# Fitting an antibody to a tail assembly chaperone

This site on a tail assembly chaperone from Caudoviricetes poses a mixed chemical problem. Aromatic and aliphatic side chains on a helix and a strand lie among serines and acidic residues, so a binder has to cover nonpolar surface while accommodating groups that are comfortable in water. The binder here is an antibody Fv. All structures and binding outcomes below are computed predictions, and none comes from an assay.

Target sequence: MAKQPQFTVRDIDGEPIAGDDRLDSSLKYIAAEADGYITNRAQEVVYDARPVALPEESPDEEEDDSAEDRVRS

Starting Fv, heavy and light chains: VH: EVQLVQSGAEVKKPGESLKISCKGSGYIITNLVIGWVRQMPGKGLEWMGMIFLDDSVTRYSPSFQGQVTISADKSITTAYLQWSSLKASDTAMYYCARIRYIEYVFILDPWGQGTLVTVSS VL: DIVMTQTPLSSPVTLGQPASISCRSSQSLVNIAGKNVLSWLQQRPGQPPRLLIYKGSTRFSGVPDRFSGSGAGTDFTLKISRVEAEDVGVYYCMQGVQLPFTFGGGTKVEIK

The two are predicted to dock like this:
Amino acid sequence: MAKQPQFTVRDIDGEPIAGDDRLDSSLKYIAAEADGYITNRAQEVVYDARPVALPEESPDEEEDDSAEDRVRS
Amino acid sequence: EVQLVQSGAEVKKPGESLKISCKGSGYIITNLVIGWVRQMPGKGLEWMGMIFLDDSVTRYSPSFQGQVTISADKSITTAYLQWSSLKASDTAMYYCARIRYIEYVFILDPWGQGTLVTVSS
Amino acid sequence: DIVMTQTPLSSPVTLGQPASISCRSSQSLVNIAGKNVLSWLQQRPGQPPRLLIYKGSTRFSGVPDRFSGSGAGTDFTLKISRVEAEDVGVYYCMQGVQLPFTFGGGTKVEIK
């Protein structure tokens, strides 16, 4: 395994999709477009772009790669 | 439909300054990222850098760092590319393109129509 | 920087015949998510580039099915099954796996 990055971007299923030692606009952009989040090495969420509509969560297979704002969810 | 419309062609002399623009239009766009690409006459494509309009953070290709300035005005959905002192070697077509993250990859779509910059004595 | 090498530089073809363009990268274009971050662009004479293929083999919306992409890792191919007059132009591969993004040198497709 390569060295773990300080920050890992995860998709809505928690799978790693990017990483870097700096929490920068590129990682935040990927998180936002994937409706995902960023964790540090301690597994703490340091940036969260997941949809906020908790009571009726959409299944992950409905996630759209053209990442539209899901404000109504 | 996001569309990118660039400012018109420019004819300049060496030593003059220039700022060209790339305006996005369409539905309300969050997280717009604009890249700039140079194409010298008869040559291929060169990525110059990009800007995240939401926070104005820039990333430059090492070849263009310090050679140009990329900036944005988020309120009018516009990115800019500028030179403080043009050289004849800056003569080229300049494209903007939207950088998108789709299906876990980066793509460039759409592209602006291009701005021809001619720098000659 | 990832170096992208295209061959051939020029591809004169007879109308209705196939064309094949090769793109080779100096390092793997597979990202952490396991996707090939390789695009093919078309630039018709006097026009901006347009996206044809992404992820190595996925046709972008509105692109005719005579265009196909294949390959993985470091070796990629764009094929046009039957070249039409409107396919004249320069084709570029582009990697988006790391900054700076880089392009192949281009392949000119023209009718002979």

Numbering is sequential along each chain and follows no antibody scheme. Each variant makes one swap in the incumbent, meaning the best design so far.

## Heavy CDR1 and CDR2 along the helix

With tyrosine in place of heavy Val33, predicted affinity stands below that of the starting design, which remains the incumbent. The valine, in CDR1, rests against Tyr29 on the target helix. The variant cannot be placed reliably on the target, so its contacts are unknown. A phenol ring may simply be too large for the space that valine occupies.

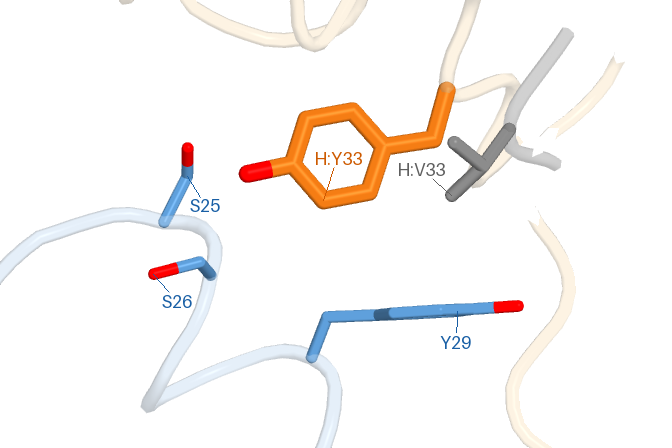
Tyrosine in place of heavy Val33, with the old side chain in gray, the new one in orange, and target Ser25, Ser26 and Tyr29 in blue. Only one of the repeated predictions is pictured each time, with dashes for its possible hydrogen bonds; some don't hold up in repeat predictions, and the text doesn't count them.

The variant with asparagine in place of heavy Arg59 is predicted to be the weaker binder, so arginine stays. This CDR2 residue forms a salt bridge with Asp24, in the target loop just before the helix. Asparagine is shorter and neutral, which makes loss of the charge pair a likely cause, though there is no trustworthy model of this complex to check.

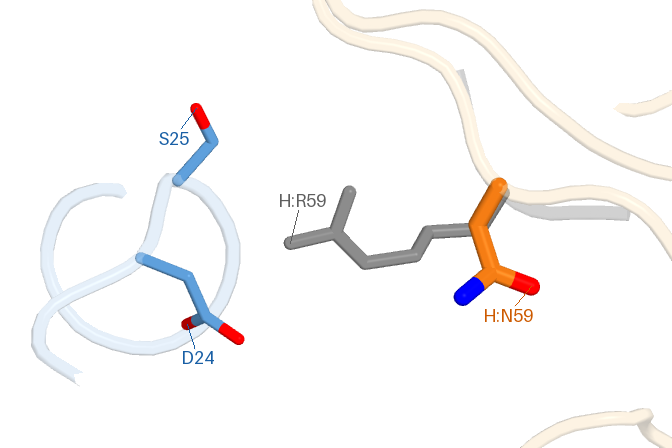
Asparagine in place of heavy Arg59, shown with target Asp24 and Ser25.

With histidine in place of heavy Val57, the Fv is predicted to bind more strongly, and this variant becomes the incumbent. Both side chains lie against target Ser25, so the contacts alone do not explain the gain. One reading is that a polar imidazole makes a better neighbour for a serine hydroxyl than valine's methyl groups do.

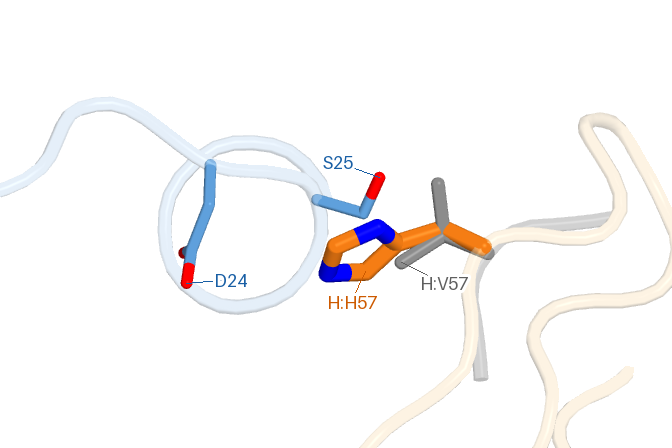
Histidine in place of heavy Val57, shown with target Asp24 and Ser25.

## Light CDR1 along the strand

Methionine in place of light Ile32 puts computed affinity above the incumbent's, and the swap is carried forward. Before and after, this position covers target Pro16, Ile17 and Ala18, a nonpolar stretch where a loop runs into a strand. Since the partners are unchanged, the benefit may lie in fit: methionine is longer and more flexible than the branched isoleucine and could follow this surface more closely.

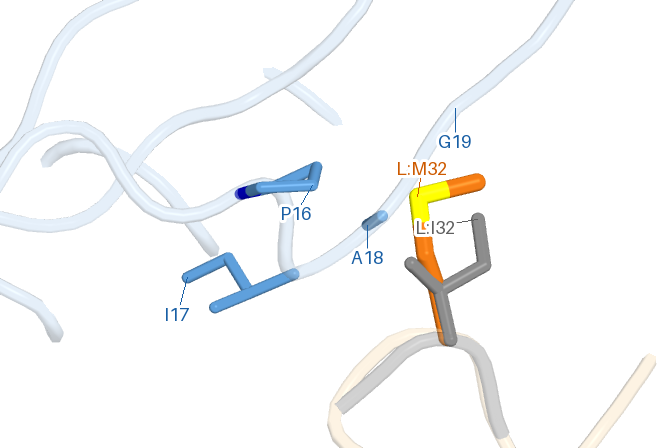
Methionine in place of light Ile32 beside target Pro16, Ile17, Ala18 and Gly19, with the old binder laid onto the new pose.

## The heavy loops around the helix and its flanks

A variant built from the incumbent with aspartate in place of heavy His57 is modelled as the stronger binder and takes over. Aspartate keeps the contact with target Ser25 and adds a hydrogen bond to it, a natural role for a carboxylate. Nearby, heavy Arg59 gains a hydrogen bond to target Ser26 and no longer sits close to the like charge of target Arg22. The gain may therefore come partly from a better placed arginine.

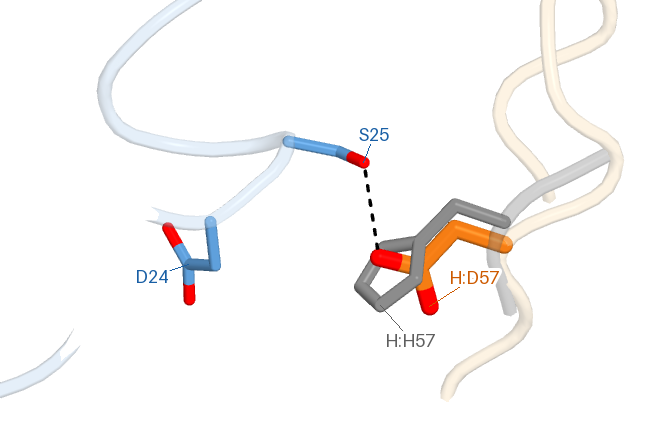
Aspartate in place of heavy His57, shown with target Asp24 and Ser25.

With threonine in place of heavy Asp57, the Fv is expected to bind more weakly, and aspartate is kept. Threonine still touches target Ser25 and hydrogen bonds to it, and heavy Tyr101 even picks up contact with target Tyr29. No lost contact accounts for the drop. This suggests that aspartate's charge or geometry offers something beyond a hydrogen bond to the serine.

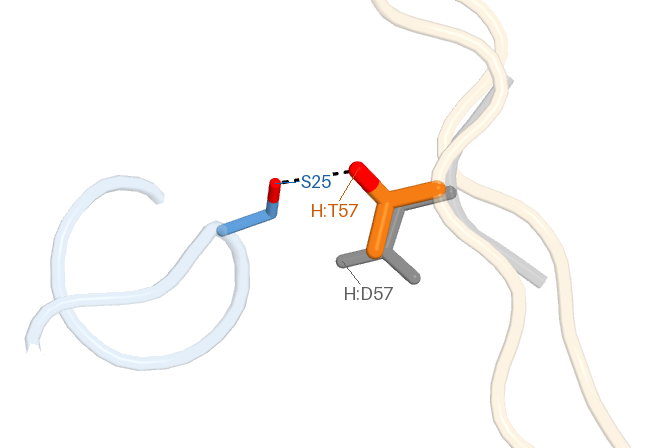
Threonine in place of heavy Asp57, shown with target Ser25.

Predicted affinity with tryptophan in place of heavy Phe52 falls far below that of the incumbent. Either ring, projecting from CDR2, lies across target Ser25, Ser26 and Tyr29. With tryptophan, however, heavy Arg59 loses its hydrogen bond to target Ser26, and heavy Tyr104 loses its packing against target Asp11. The larger indole probably fits only by disturbing other parts of the interface. Phenylalanine stays.

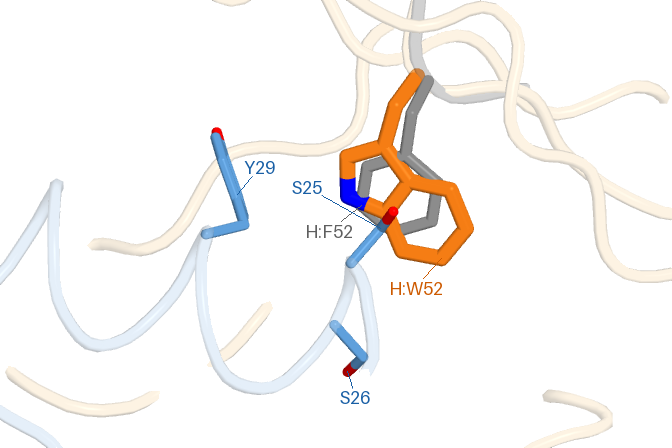
Tryptophan in place of heavy Phe52, shown with target Ser25, Ser26 and Tyr29.

Isoleucine in place of heavy Val33 gives a weaker predicted binder than the incumbent and is dropped. Isoleucine meets target Tyr29 as valine does, but the backbone hydrogen bond from heavy Ile99 to that tyrosine disappears. Heavy Tyr101 instead makes a backbone hydrogen bond to it and leans against it. Even one extra carbon seems enough to rearrange the setting of this target ring.

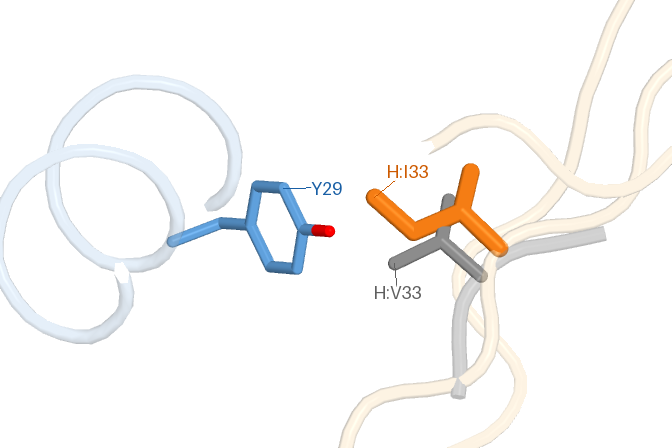
Isoleucine in place of heavy Val33, shown with target Tyr29.

With asparagine in place of heavy Tyr101, the Fv is computed to bind far more weakly, so tyrosine is retained. In the incumbent, this CDR3 residue lies against target Ile30 and Glu33, further along the helix. The variant yields no dependable bound structure, but a small polar amide is presumably a poor substitute for a broad ring covering an isoleucine.

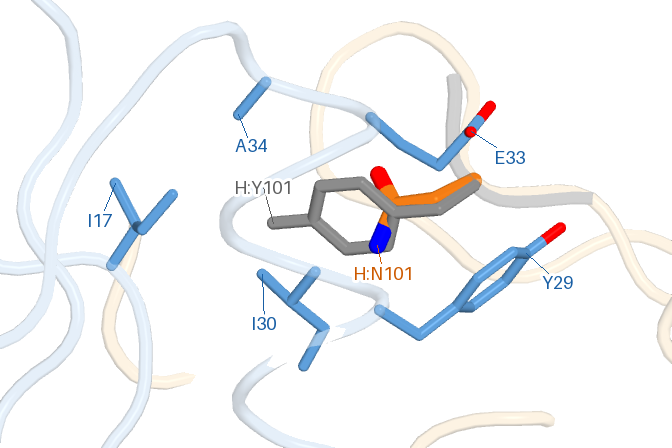
Asparagine in place of heavy Tyr101, laid onto the earlier design's pose, with target Ile17, Tyr29, Ile30, Glu33 and Ala34.

The variant carrying phenylalanine in place of heavy Val33 is predicted to be much the weaker binder and is set aside. The ring reaches target Ser26 as well as Tyr29, while heavy Phe52 and Arg59 both lose their contacts with that serine. Heavy Asp57 gains a hydrogen bond to the backbone of target Ser25 but comes close to the like charge of target Asp24, and heavy Tyr104 stops packing against target Asp11. The added bulk appears to displace useful neighbours.

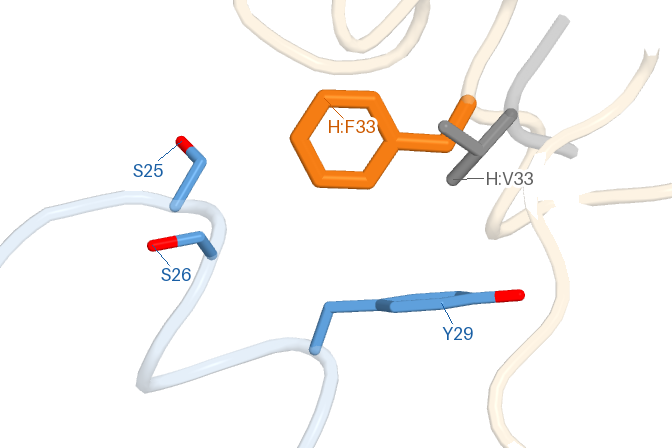
Phenylalanine in place of heavy Val33, shown with target Ser25, Ser26 and Tyr29.

With tryptophan in place of heavy Tyr104, modelled binding is far weaker, and the incumbent holds. This CDR3 tyrosine touches target Asp11 and Ile17 and hydrogen bonds to the aspartate. Tryptophan keeps both neighbours and reaches target Ala34, but the hydrogen bond is gone, and heavy Arg59 again sits near target Arg22. Covering a carboxylate without giving it a partner is generally costly, and that may outweigh the extra nonpolar contact.

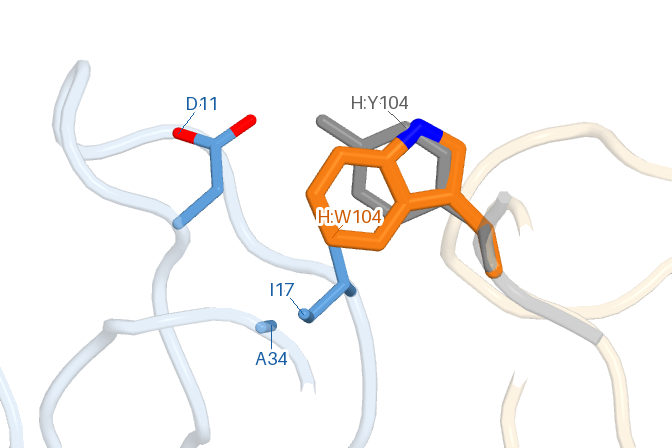
Tryptophan in place of heavy Tyr104, shown with target Asp11, Ile17 and Ala34.

Alanine in place of heavy Val33 leaves predicted affinity below the incumbent's. Alanine still touches target Tyr29, heavy Asn31 adds a backbone hydrogen bond to that residue, and heavy Tyr101 gains contact with target Ile17 and Ala34. These additions do not explain a loss, though a lone methyl may underfill the space. Valine stays, and since tyrosine, isoleucine and phenylalanine also trail it, the position seems to have a narrow size tolerance.

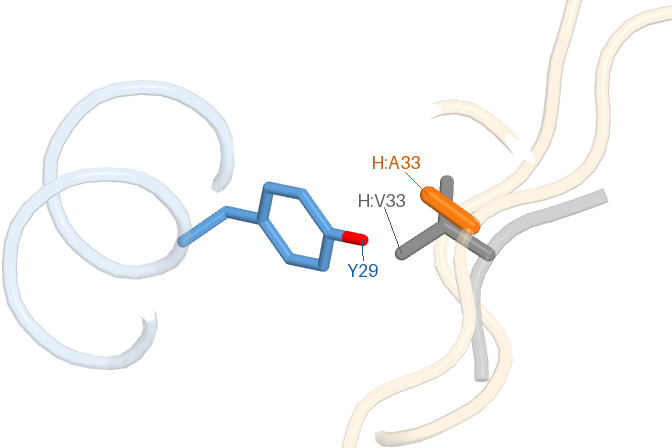
Alanine in place of heavy Val33, shown with target Tyr29.

## Light and heavy loops across the site

Built from the incumbent, the variant with glutamate in place of light Met32 is predicted to be a far weaker binder. Methionine, which is kept, lies over target Pro16, Ile17 and Ala18, whereas the variant's placement is too uncertain to read. Glutamate has similar reach, but it would have to shed water from its charge against a nonpolar patch, on a target that is already acidic overall.

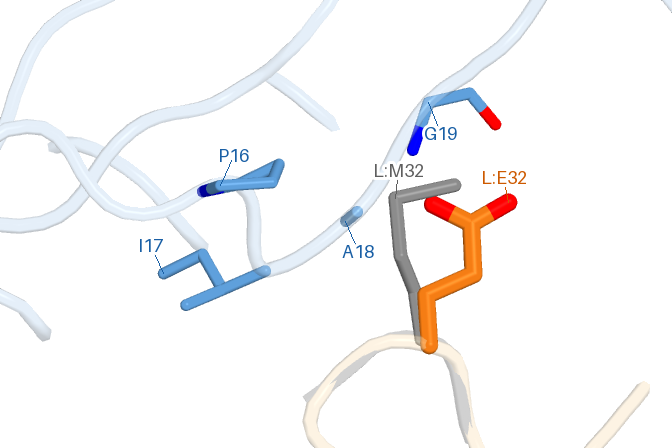
Glutamate in place of light Met32, laid onto the earlier design's pose, with target Pro16, Ile17, Ala18 and Gly19.

With serine in place of heavy Asp55, the Fv is expected to bind about as strongly as before, so the incumbent is unchanged. Either residue hydrogen bonds from CDR2 to target Ser25, and the variant adds contact between heavy Tyr101 and target Tyr29. A small hydrogen bonding group seems sufficient here, in contrast to heavy position 57, where a hydroxyl does not match the carboxylate.

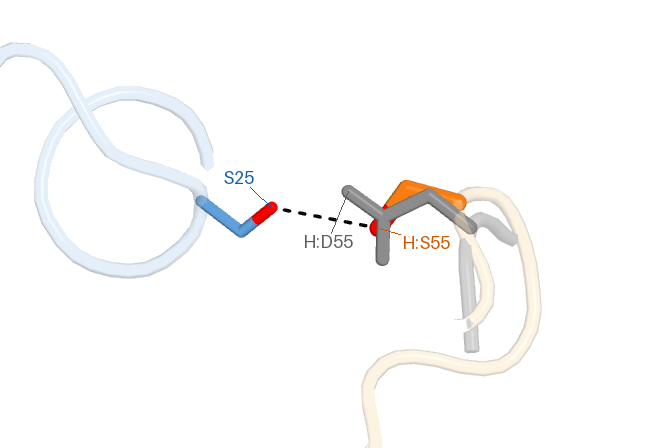
Serine in place of heavy Asp55, shown with target Ser25.

Computed affinity with tyrosine in place of heavy Arg59 stands below that of the incumbent. Arginine supplies the salt bridge to target Asp24 and the hydrogen bond to target Ser26, while tyrosine finds no lasting partner. Heavy Tyr101 gains contact with target Tyr29, apparently without compensating. Together with the asparagine result, this points to a need for a long, positively charged side chain, and arginine remains.

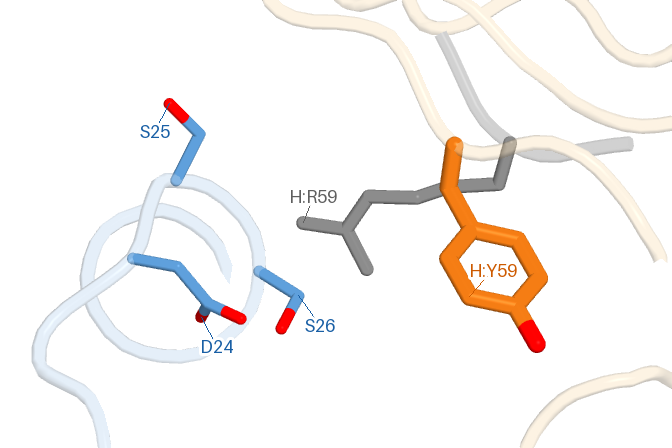
Tyrosine in place of heavy Arg59, shown with target Asp24, Ser25 and Ser26.

The variant with alanine in place of light Gly56 is predicted to be neither stronger nor weaker, and the swap is not carried forward. This light CDR2 position makes no consistent contact with the target in either form, so an added methyl plausibly has little to help or hinder.

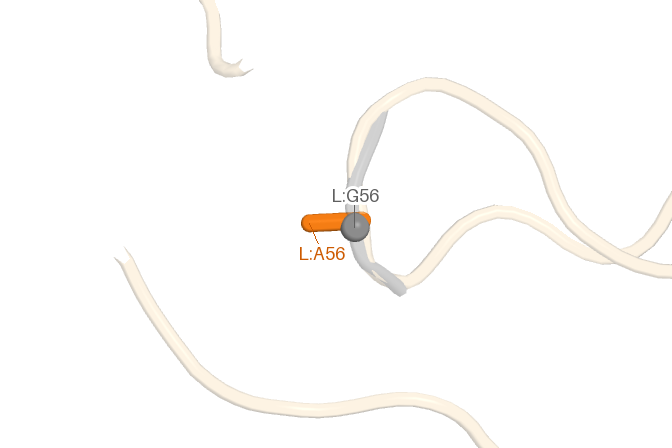
Alanine in place of light Gly56, with no target residue near enough to be drawn.

With serine in place of heavy Ile99, the Fv is modelled to bind more weakly, and isoleucine stays. The backbone hydrogen bond from this CDR3 position to target Tyr29 survives, and heavy Tyr101 gains contact with that residue, but heavy Arg59 loses its hydrogen bond to target Ser26. The effect looks indirect: isoleucine's bulk may support the binding loops in a way that serine cannot.

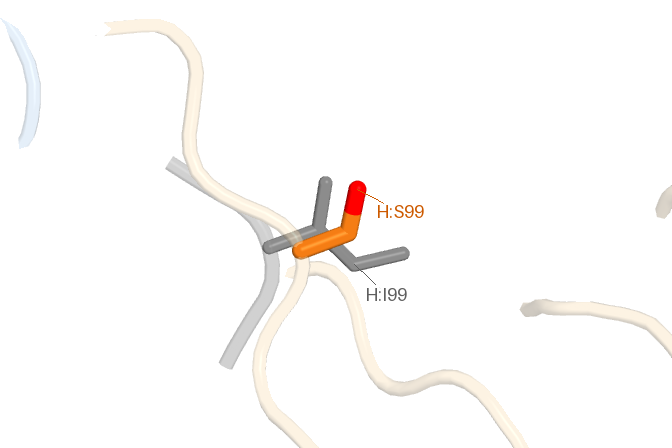
Serine in place of heavy Ile99, with no target residue near enough to be drawn.

## The interface as a whole

The best design of the series has aspartate in place of heavy Val57 and methionine in place of light Ile32. Its predicted binding is far stronger than that of the start, and its interface is modelled with confidence.

Final Fv: VH: EVQLVQSGAEVKKPGESLKISCKGSGYIITNLVIGWVRQMPGKGLEWMGMIFLDDSDTRYSPSFQGQVTISADKSITTAYLQWSSLKASDTAMYYCARIRYIEYVFILDPWGQGTLVTVSS VL: DIVMTQTPLSSPVTLGQPASISCRSSQSLVNMAGKNVLSWLQQRPGQPPRLLIYKGSTRFSGVPDRFSGSGAGTDFTLKISRVEAEDVGVYYCMQGVQLPFTFGGGTKVEIK

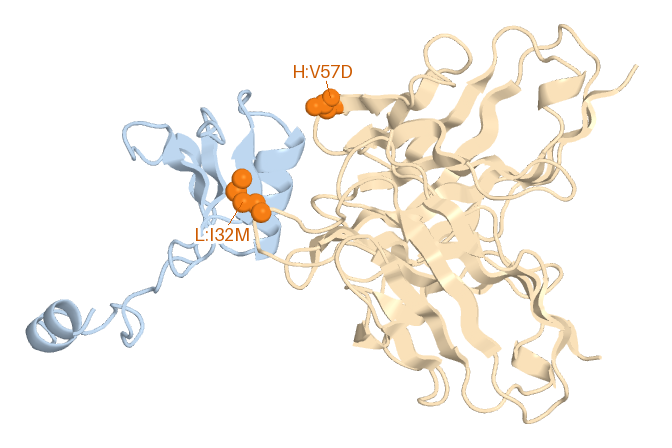
The whole final complex, with the target in pale blue, the binder in pale orange and the side chains that differ from the start as orange spheres.

The predictions favor a closely sized nonpolar surface against the target helix. Heavy Val33 and Phe52 meet target Tyr29, heavy Tyr101 covers target Ile30 and Glu33, and heavy Ile99 probably provides support. Heavy Asn31 and Phe106 also touch the helix, though no variant tests them. Over target Pro16, Ile17 and Ala18, the preference is for a flexible hydrophobic residue, methionine, at light position 32.

Around that surface, the predictions favor specific polar partners: heavy Arg59 for target Asp24 and Ser26, heavy Asp57 for target Ser25, and heavy Tyr104 for target Asp11. Heavy position 55 accepts aspartate or serine, and light position 56 accepts glycine or alanine. The things to avoid, as modelled, are growing or shrinking heavy Val33, putting tryptophan at heavy 52 or 104, trading heavy Ile99 or Tyr101 for a small polar residue, removing the charge at heavy 57 or 59, and placing a carboxylate on the target's nonpolar strand.